# Substitutions in a minibinder against a HicB-like antitoxin

The target is the HicB-like antitoxin of toxin-antitoxin system domain-containing protein from the Terrabacteria group.

Target sequence: MEIKRLTAAITQEGKWYVARCLEVEVTSQGHSIEEAISNLKEALELYFEDEEHPRINASPIIAPVEVNMAI

Starting binder sequence: SFAINVMLVFDENGIAESENTYQLAGHTILIIGYATREVLELSIDIDGVVYDLEFDLRKLSLEVMLEYKGKYLRVRVVETEDGDVKVIIKYN

In silico complex, binder last:
Amino acid sequence: MEIKRLTAAITQEGKWYVARCLEVEVTSQGHSIEEAISNLKEALELYFEDEEHPRINASPIIAPVEVNMAI
Amino acid sequence: SFAINVMLVFDENGIAESENTYQLAGHTILIIGYATREVLELSIDIDGVVYDLEFDLRKLSLEVMLEYKGKYLRVRVVETEDGDVKVIIKYN
Repeated sequence: MEIKRLTAAITQEGKWYVARCLEVEVTSQGHSIEEAISNLKEALELYFEDEEHPRINASPIIAPVEVNMAI
Repeated sequence: SFAINVMLVFDENGIAESENTYQLAGHTILIIGYATREVLELSIDIDGVVYDLEFDLRKLSLEVMLEYKGKYLRVRVVETEDGDVKVIIKYN
């Protein structure tokens, strides 16, 4: 067994934090960022447990973009 | 394949409700949960096929395996340390 480093995209939806893995089709939620990540880890470990040859997308590059906007 | 970890959180009246829709791995999934401290009622709609489930929350082992299109939908219900409910669903 070895450690795999995957990427979570986290959004706030009302009082919930929703975590979506970017490399595989796994999602979770929690009342804090830490809880959402912990729940995502639990779901990811189950996902890979039953998956013989999982298709894992390449990890994304995350970059900020600054724009001028009329508000 | 996909996996979902959804929470149901009890309000001050001891009722937890959730409704969540997902688009994962080419599937449309609707999960509706209603819980008291004793019973979870769970509806899983995957691509229009509906599974209605009931879990006795006072039992220690809460897992069901369902068959969908030749693969298995594993549904596991877990109590959190705070006394809320998690529903973990894995589709192979």

All structures and binding effects here are predicted by computation, and none is measured experimentally.

## The binder's first two strands

What happens when the starting binder, the first baseline, takes Ile4Arg in strand 1?

Result: Predicted binding is much weaker. Ile4 rests against target Thr27, whereas the arginine design has no reliable placement. A long, charged side chain probably suits this spot less than a branched, nonpolar one.

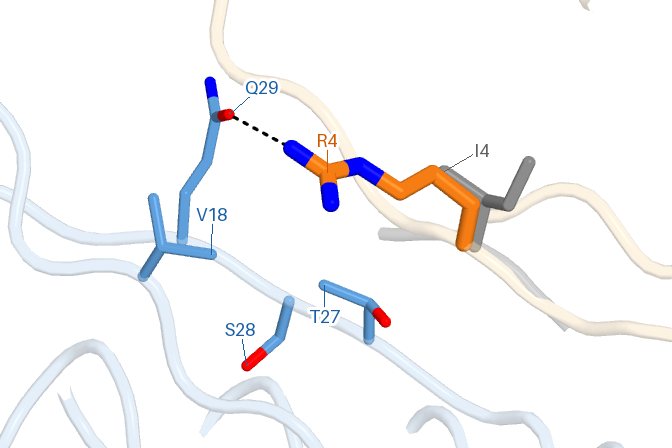
Ile4Arg is shown with the old side chain gray, the new one orange, and target Val18, Thr27, Ser28 and Gln29 blue. Throughout, dashed lines are the polar contacts of just the one model drawn; the discussion ignores those that don't recur across predictions.

How does Leu24Glu in strand 2 fare?

Result: The predicted effect is strongly negative. Leu24 lies against target Glu25, and with glutamate the modelled complex becomes uncertain. Repulsion between the two acids may contribute, as may the loss of hydrophobic bulk.

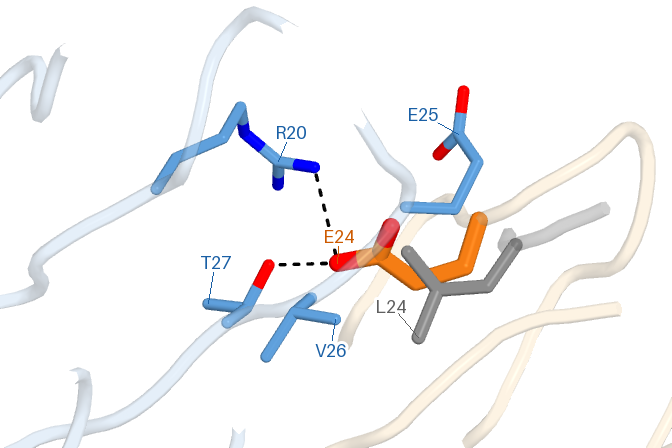
Leu24Glu appears with target Arg20, Glu25, Val26 and Thr27.

What does Leu24Asn do at the same position?

Result: This design is predicted to bind worse, again without a dependable binding arrangement. Asparagine is neutral, so charge cannot explain both losses. Leucine's nonpolar bulk may support the contact or the binder's own fold.

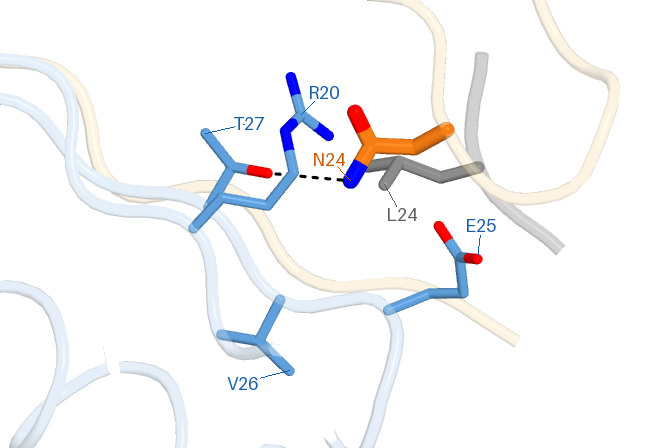
Leu24Asn is drawn with target Arg20, Glu25, Val26 and Thr27.

What follows from Ala3Ile in strand 1?

Result: It is expected to reduce affinity greatly. Ala3 forms backbone-to-backbone hydrogen bonds with target Glu25 and Thr27 and nestles against Val26 and Tyr47. The isoleucine design cannot be placed confidently, perhaps because extra bulk pushes the paired strands apart.

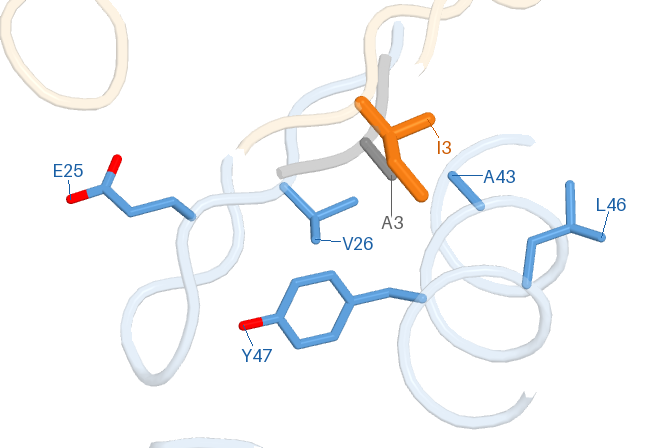
Ala3Ile appears among target Glu25, Val26, Ala43, Leu46 and Tyr47.

## The binder's C-terminus

What is the effect of Asn92Arg at the end of strand 8?

Result: It is predicted to be harmless, but brings no clear gain and is not kept. Asn92 only grazes target Asp50, while arginine forms a salt bridge with target Glu51. Binder Lys90 gains hydrogen bonds to the target backbone at Leu46 and Glu49, but binder Arg74 loses its bridge to Asp50, so the changes may cancel.

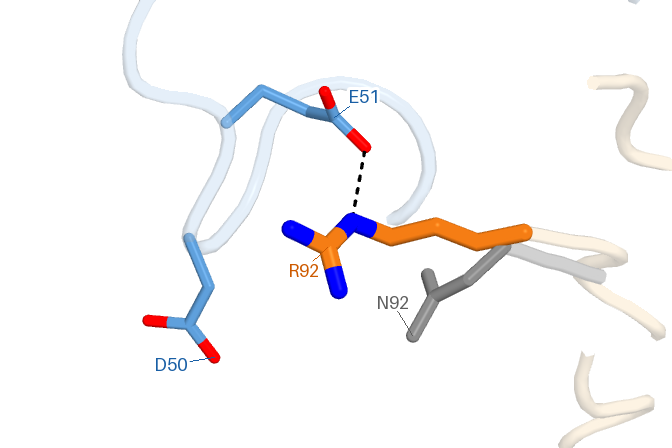
Asn92Arg is shown with target Asp50 and Glu51.

How does Asn92Ile compare with the baseline?

Result: Predicted binding is far weaker, and the binder's position becomes uncertain. Asparagine's faint contact with target Asp50 does not explain so large a loss, though a chain end near acidic residues may prefer a polar side chain.

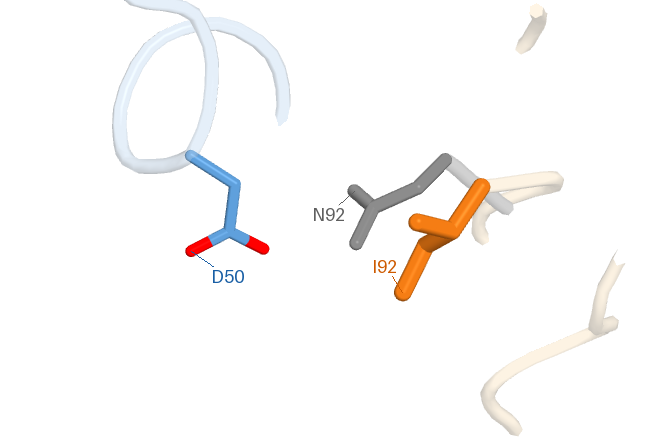
Asn92Ile is drawn with target Asp50.

## Strand 1 and its neighbours

What does Val9Thr do in the loop after strand 1?

Result: Predicted binding is stronger, and this design becomes the baseline. Valine touches target Trp16 and His31, whereas the similarly shaped threonine hydrogen-bonds to His31. That polar contact may help in this setting, even though binder Asp84 now sits near the like-charged target Glu35.

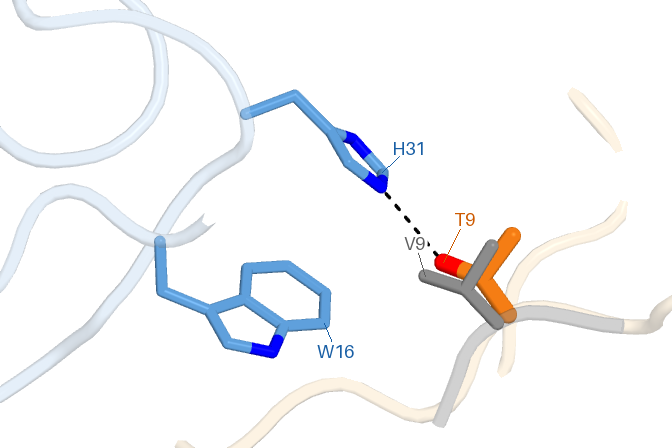
Val9Thr appears with target Trp16 and His31.

What happens with Asn20Tyr in strand 2?

Result: The substitution is predicted to be harmful and is dropped. Asn20 only brushes target Gln29, and tyrosine merely skims Gln29 and Glu13. Binder Asp84 is no longer close to target Glu35, which should if anything help, so the contacts leave the loss unexplained.

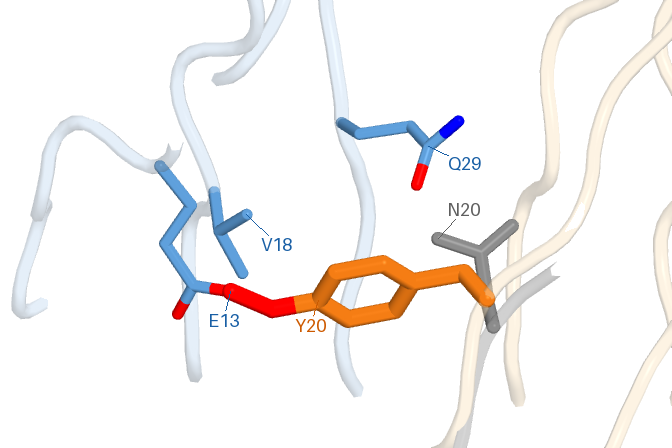
Asn20Tyr is shown with target Glu13, Val18 and Gln29.

How does Phe2His in strand 1 fare?

Result: The design is predicted to bind much worse. Phe2 leans on target Glu25, and with histidine no trustworthy complex emerges. The smaller, more polar ring probably cannot replace phenylalanine's packing.

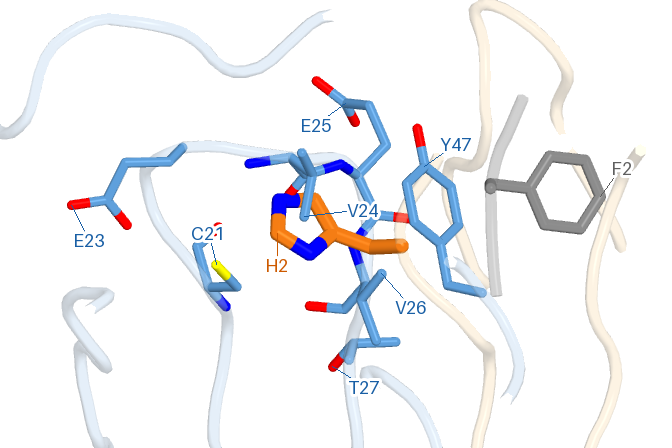
Phe2His is overlaid on the baseline pose, with target residues including Glu25, Val26, Thr27 and Tyr47.

What is the effect of Ala3Gln in strand 1?

Result: The predicted effect is strongly negative. Alanine's backbone pairing and its fit against target Val26 and Tyr47 give way to an uncertain placement. Polar glutamine and nonpolar isoleucine both fare badly, suggesting that size is the limit here.

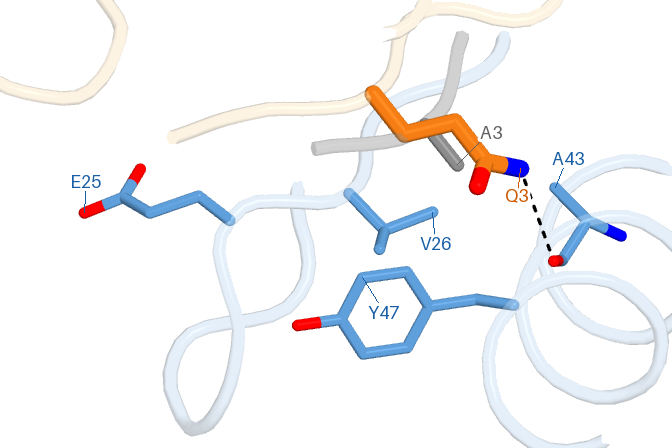
Ala3Gln appears among target Glu25, Val26, Ala43 and Tyr47.

What follows from Asn5Leu, further along strand 1?

Result: It is expected to enhance affinity and joins Thr9 in the baseline. Leucine keeps the backbone pairing with target Thr27 and Gln29 and the packing against Ser28 and Asn39. It trades asparagine's hydrogen bonds to target Glu42 and the Asn39 backbone for packing against Glu42, while binder Lys86 loses its bond to Asn39. Nonpolar contact between the target's strand and helix seems worth more than those bonds.

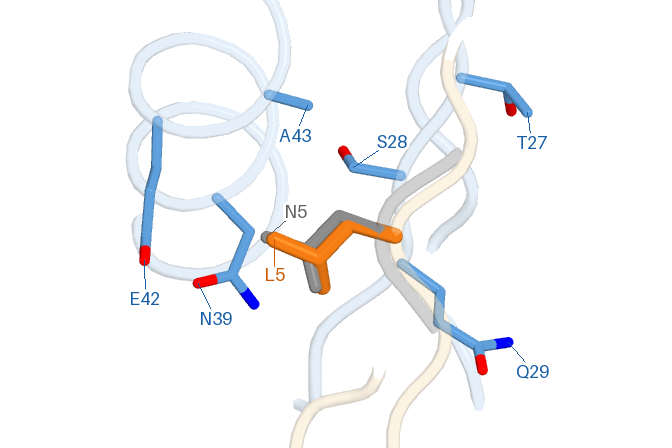
Asn5Leu is drawn with target Thr27, Ser28, Gln29, Asn39, Glu42 and Ala43.

What does Tyr22Phe do in strand 2?

Result: Predicted binding is about the same, so tyrosine stays. Either ring rests on target Thr27, suggesting that the hydroxyl is dispensable. Binder Val6 and Asn20 gain contacts with target Gln29, and binder Met7 with target His31, while binder Ile4 loses its contact with Thr27.

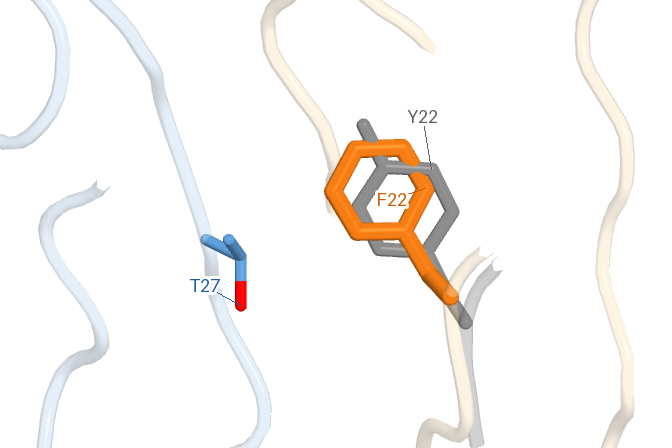
Tyr22Phe is shown with target Thr27.

## Strand 7, the loops and the paired edge

How does Arg74Lys in strand 7 fare?

Result: The design is predicted to bind better and becomes the baseline. Arginine at this stage forms a salt bridge only with target Glu49, while lysine pairs with both Glu49 and Asp50. Binder Arg76 and Lys90 gain bridges to target Glu49 and Glu51 respectively, and binder Ile88 reaches target Ala43. Better charge pairing along this acidic loop plausibly outweighs the loss of binder Leu24's contact with target Glu25 and Lys90's bond to the target Leu46 backbone.

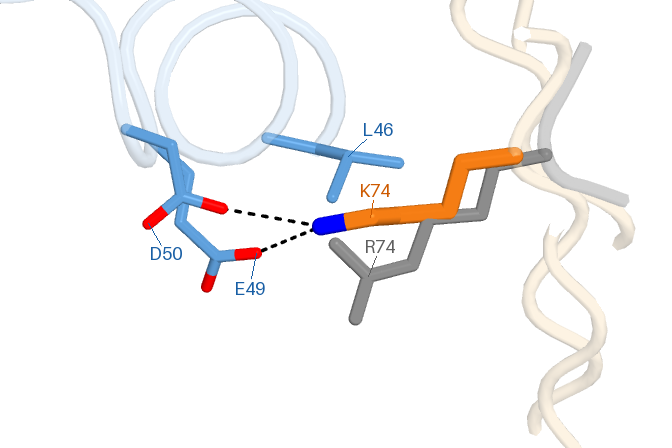
Arg74Lys appears with target Leu46, Glu49 and Asp50.

What happens when Thr9Val restores the original loop residue?

Result: The predicted effect is neutral, and threonine is retained. Valine exchanges the hydrogen bond to target His31 for packing against Trp16 and His31, and binder Asp84 no longer lies near target Glu35. Threonine's earlier advantage may therefore depend on the rest of the design.

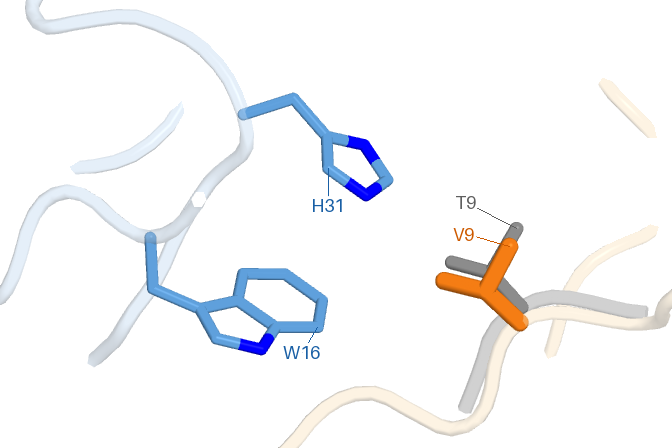
Thr9Val is drawn with target Trp16 and His31.

What is the effect of Val78Phe in strand 7?

Result: Predicted binding is much weaker. Both side chains hardly reach target Glu42, but contacts shift elsewhere. Binder Leu5 replaces Ile88 against target Ala43, binder Leu24 returns to target Glu25, and binder Lys90 swaps its bridge to target Glu51 for a bond to the Leu46 backbone. The bulky ring may disturb the interface indirectly.

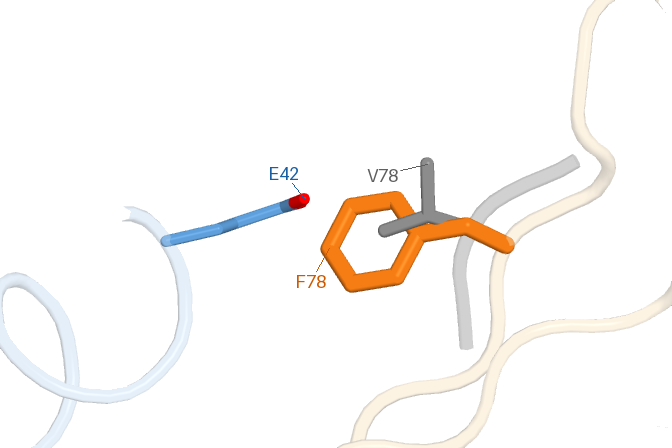
Val78Phe is shown with target Glu42.

What does Ala25Thr do in the loop after strand 2?

Result: It is predicted to be very harmful. Binder Ala25 sits against target Glu25 and bonds to it through the backbone. Threonine keeps that bond and replaces the packing with another hydrogen bond. Binder Leu5, Leu24 and Lys90 shift contacts as in the previous design, including the lost bridge to target Glu51, which suggests that the larger residue changes how the binder is seated.

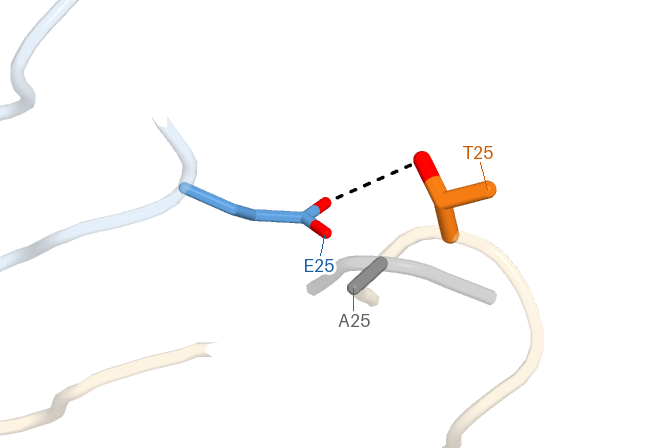
Ala25Thr appears with target Glu25.

How does Val6Leu in strand 1 compare with the baseline?

Result: Predicted binding is essentially unchanged, and valine stays. Either residue makes only glancing contact with target Gln29. Binder Thr9 loses its hydrogen bond to target His31, another sign that this bond may be optional.

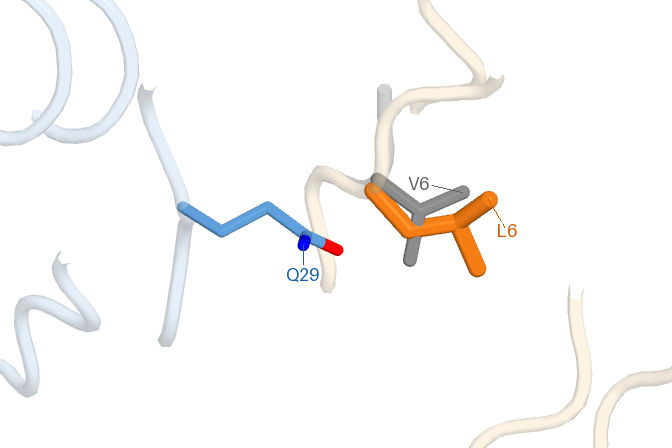
Val6Leu is drawn with target Gln29.

## The interface as a whole

The best design carries Asn5Leu, Val9Thr and Arg74Lys. It is predicted to bind far better than the starting binder, with a confidently modelled interface.

Final binder sequence: SFAILVMLTFDENGIAESENTYQLAGHTILIIGYATREVLELSIDIDGVVYDLEFDLRKLSLEVMLEYKGKYLKVRVVETEDGDVKVIIKYN

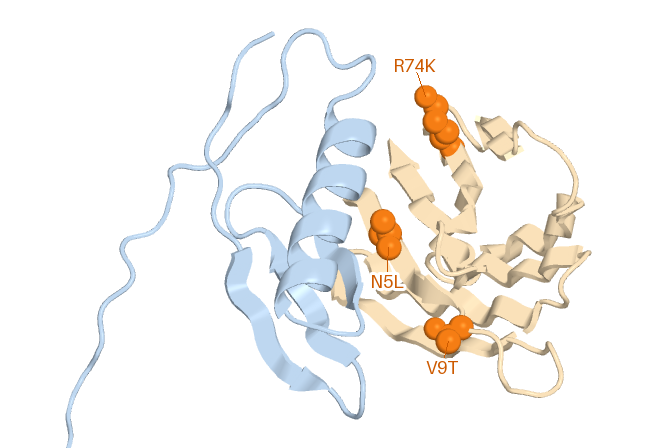
The final complex shows the target in pale blue and the binder in pale orange, with side chains that differ from the start as orange spheres.

The predictions favor a binder whose first strand pairs with the target backbone at Glu25, Thr27 and Gln29. Along that binder strand, they prefer phenylalanine at position 2, tiny alanine at 3, and hydrophobic isoleucine and leucine at 4 and 5. Nearby, they favor leucine at 24 and alanine at 25. Position 22 accepts tyrosine or phenylalanine, position 6 valine or leucine, and position 9, in the final setting, threonine or valine.

Across the sheet, the favored design sets binder Ile88 against the target helix at Glu42, Ala43 and Leu46. Positive binder side chains at 74, 76, 86 and 90 meet target Glu42, Glu49, Asp50 and Glu51, with lysine preferred to arginine at 74.

The predictions argue against enlarging binder positions 3, 20, 25 and 78, putting polar or charged residues at 2, 4 and 24, or placing a hydrophobic residue such as isoleucine at 92.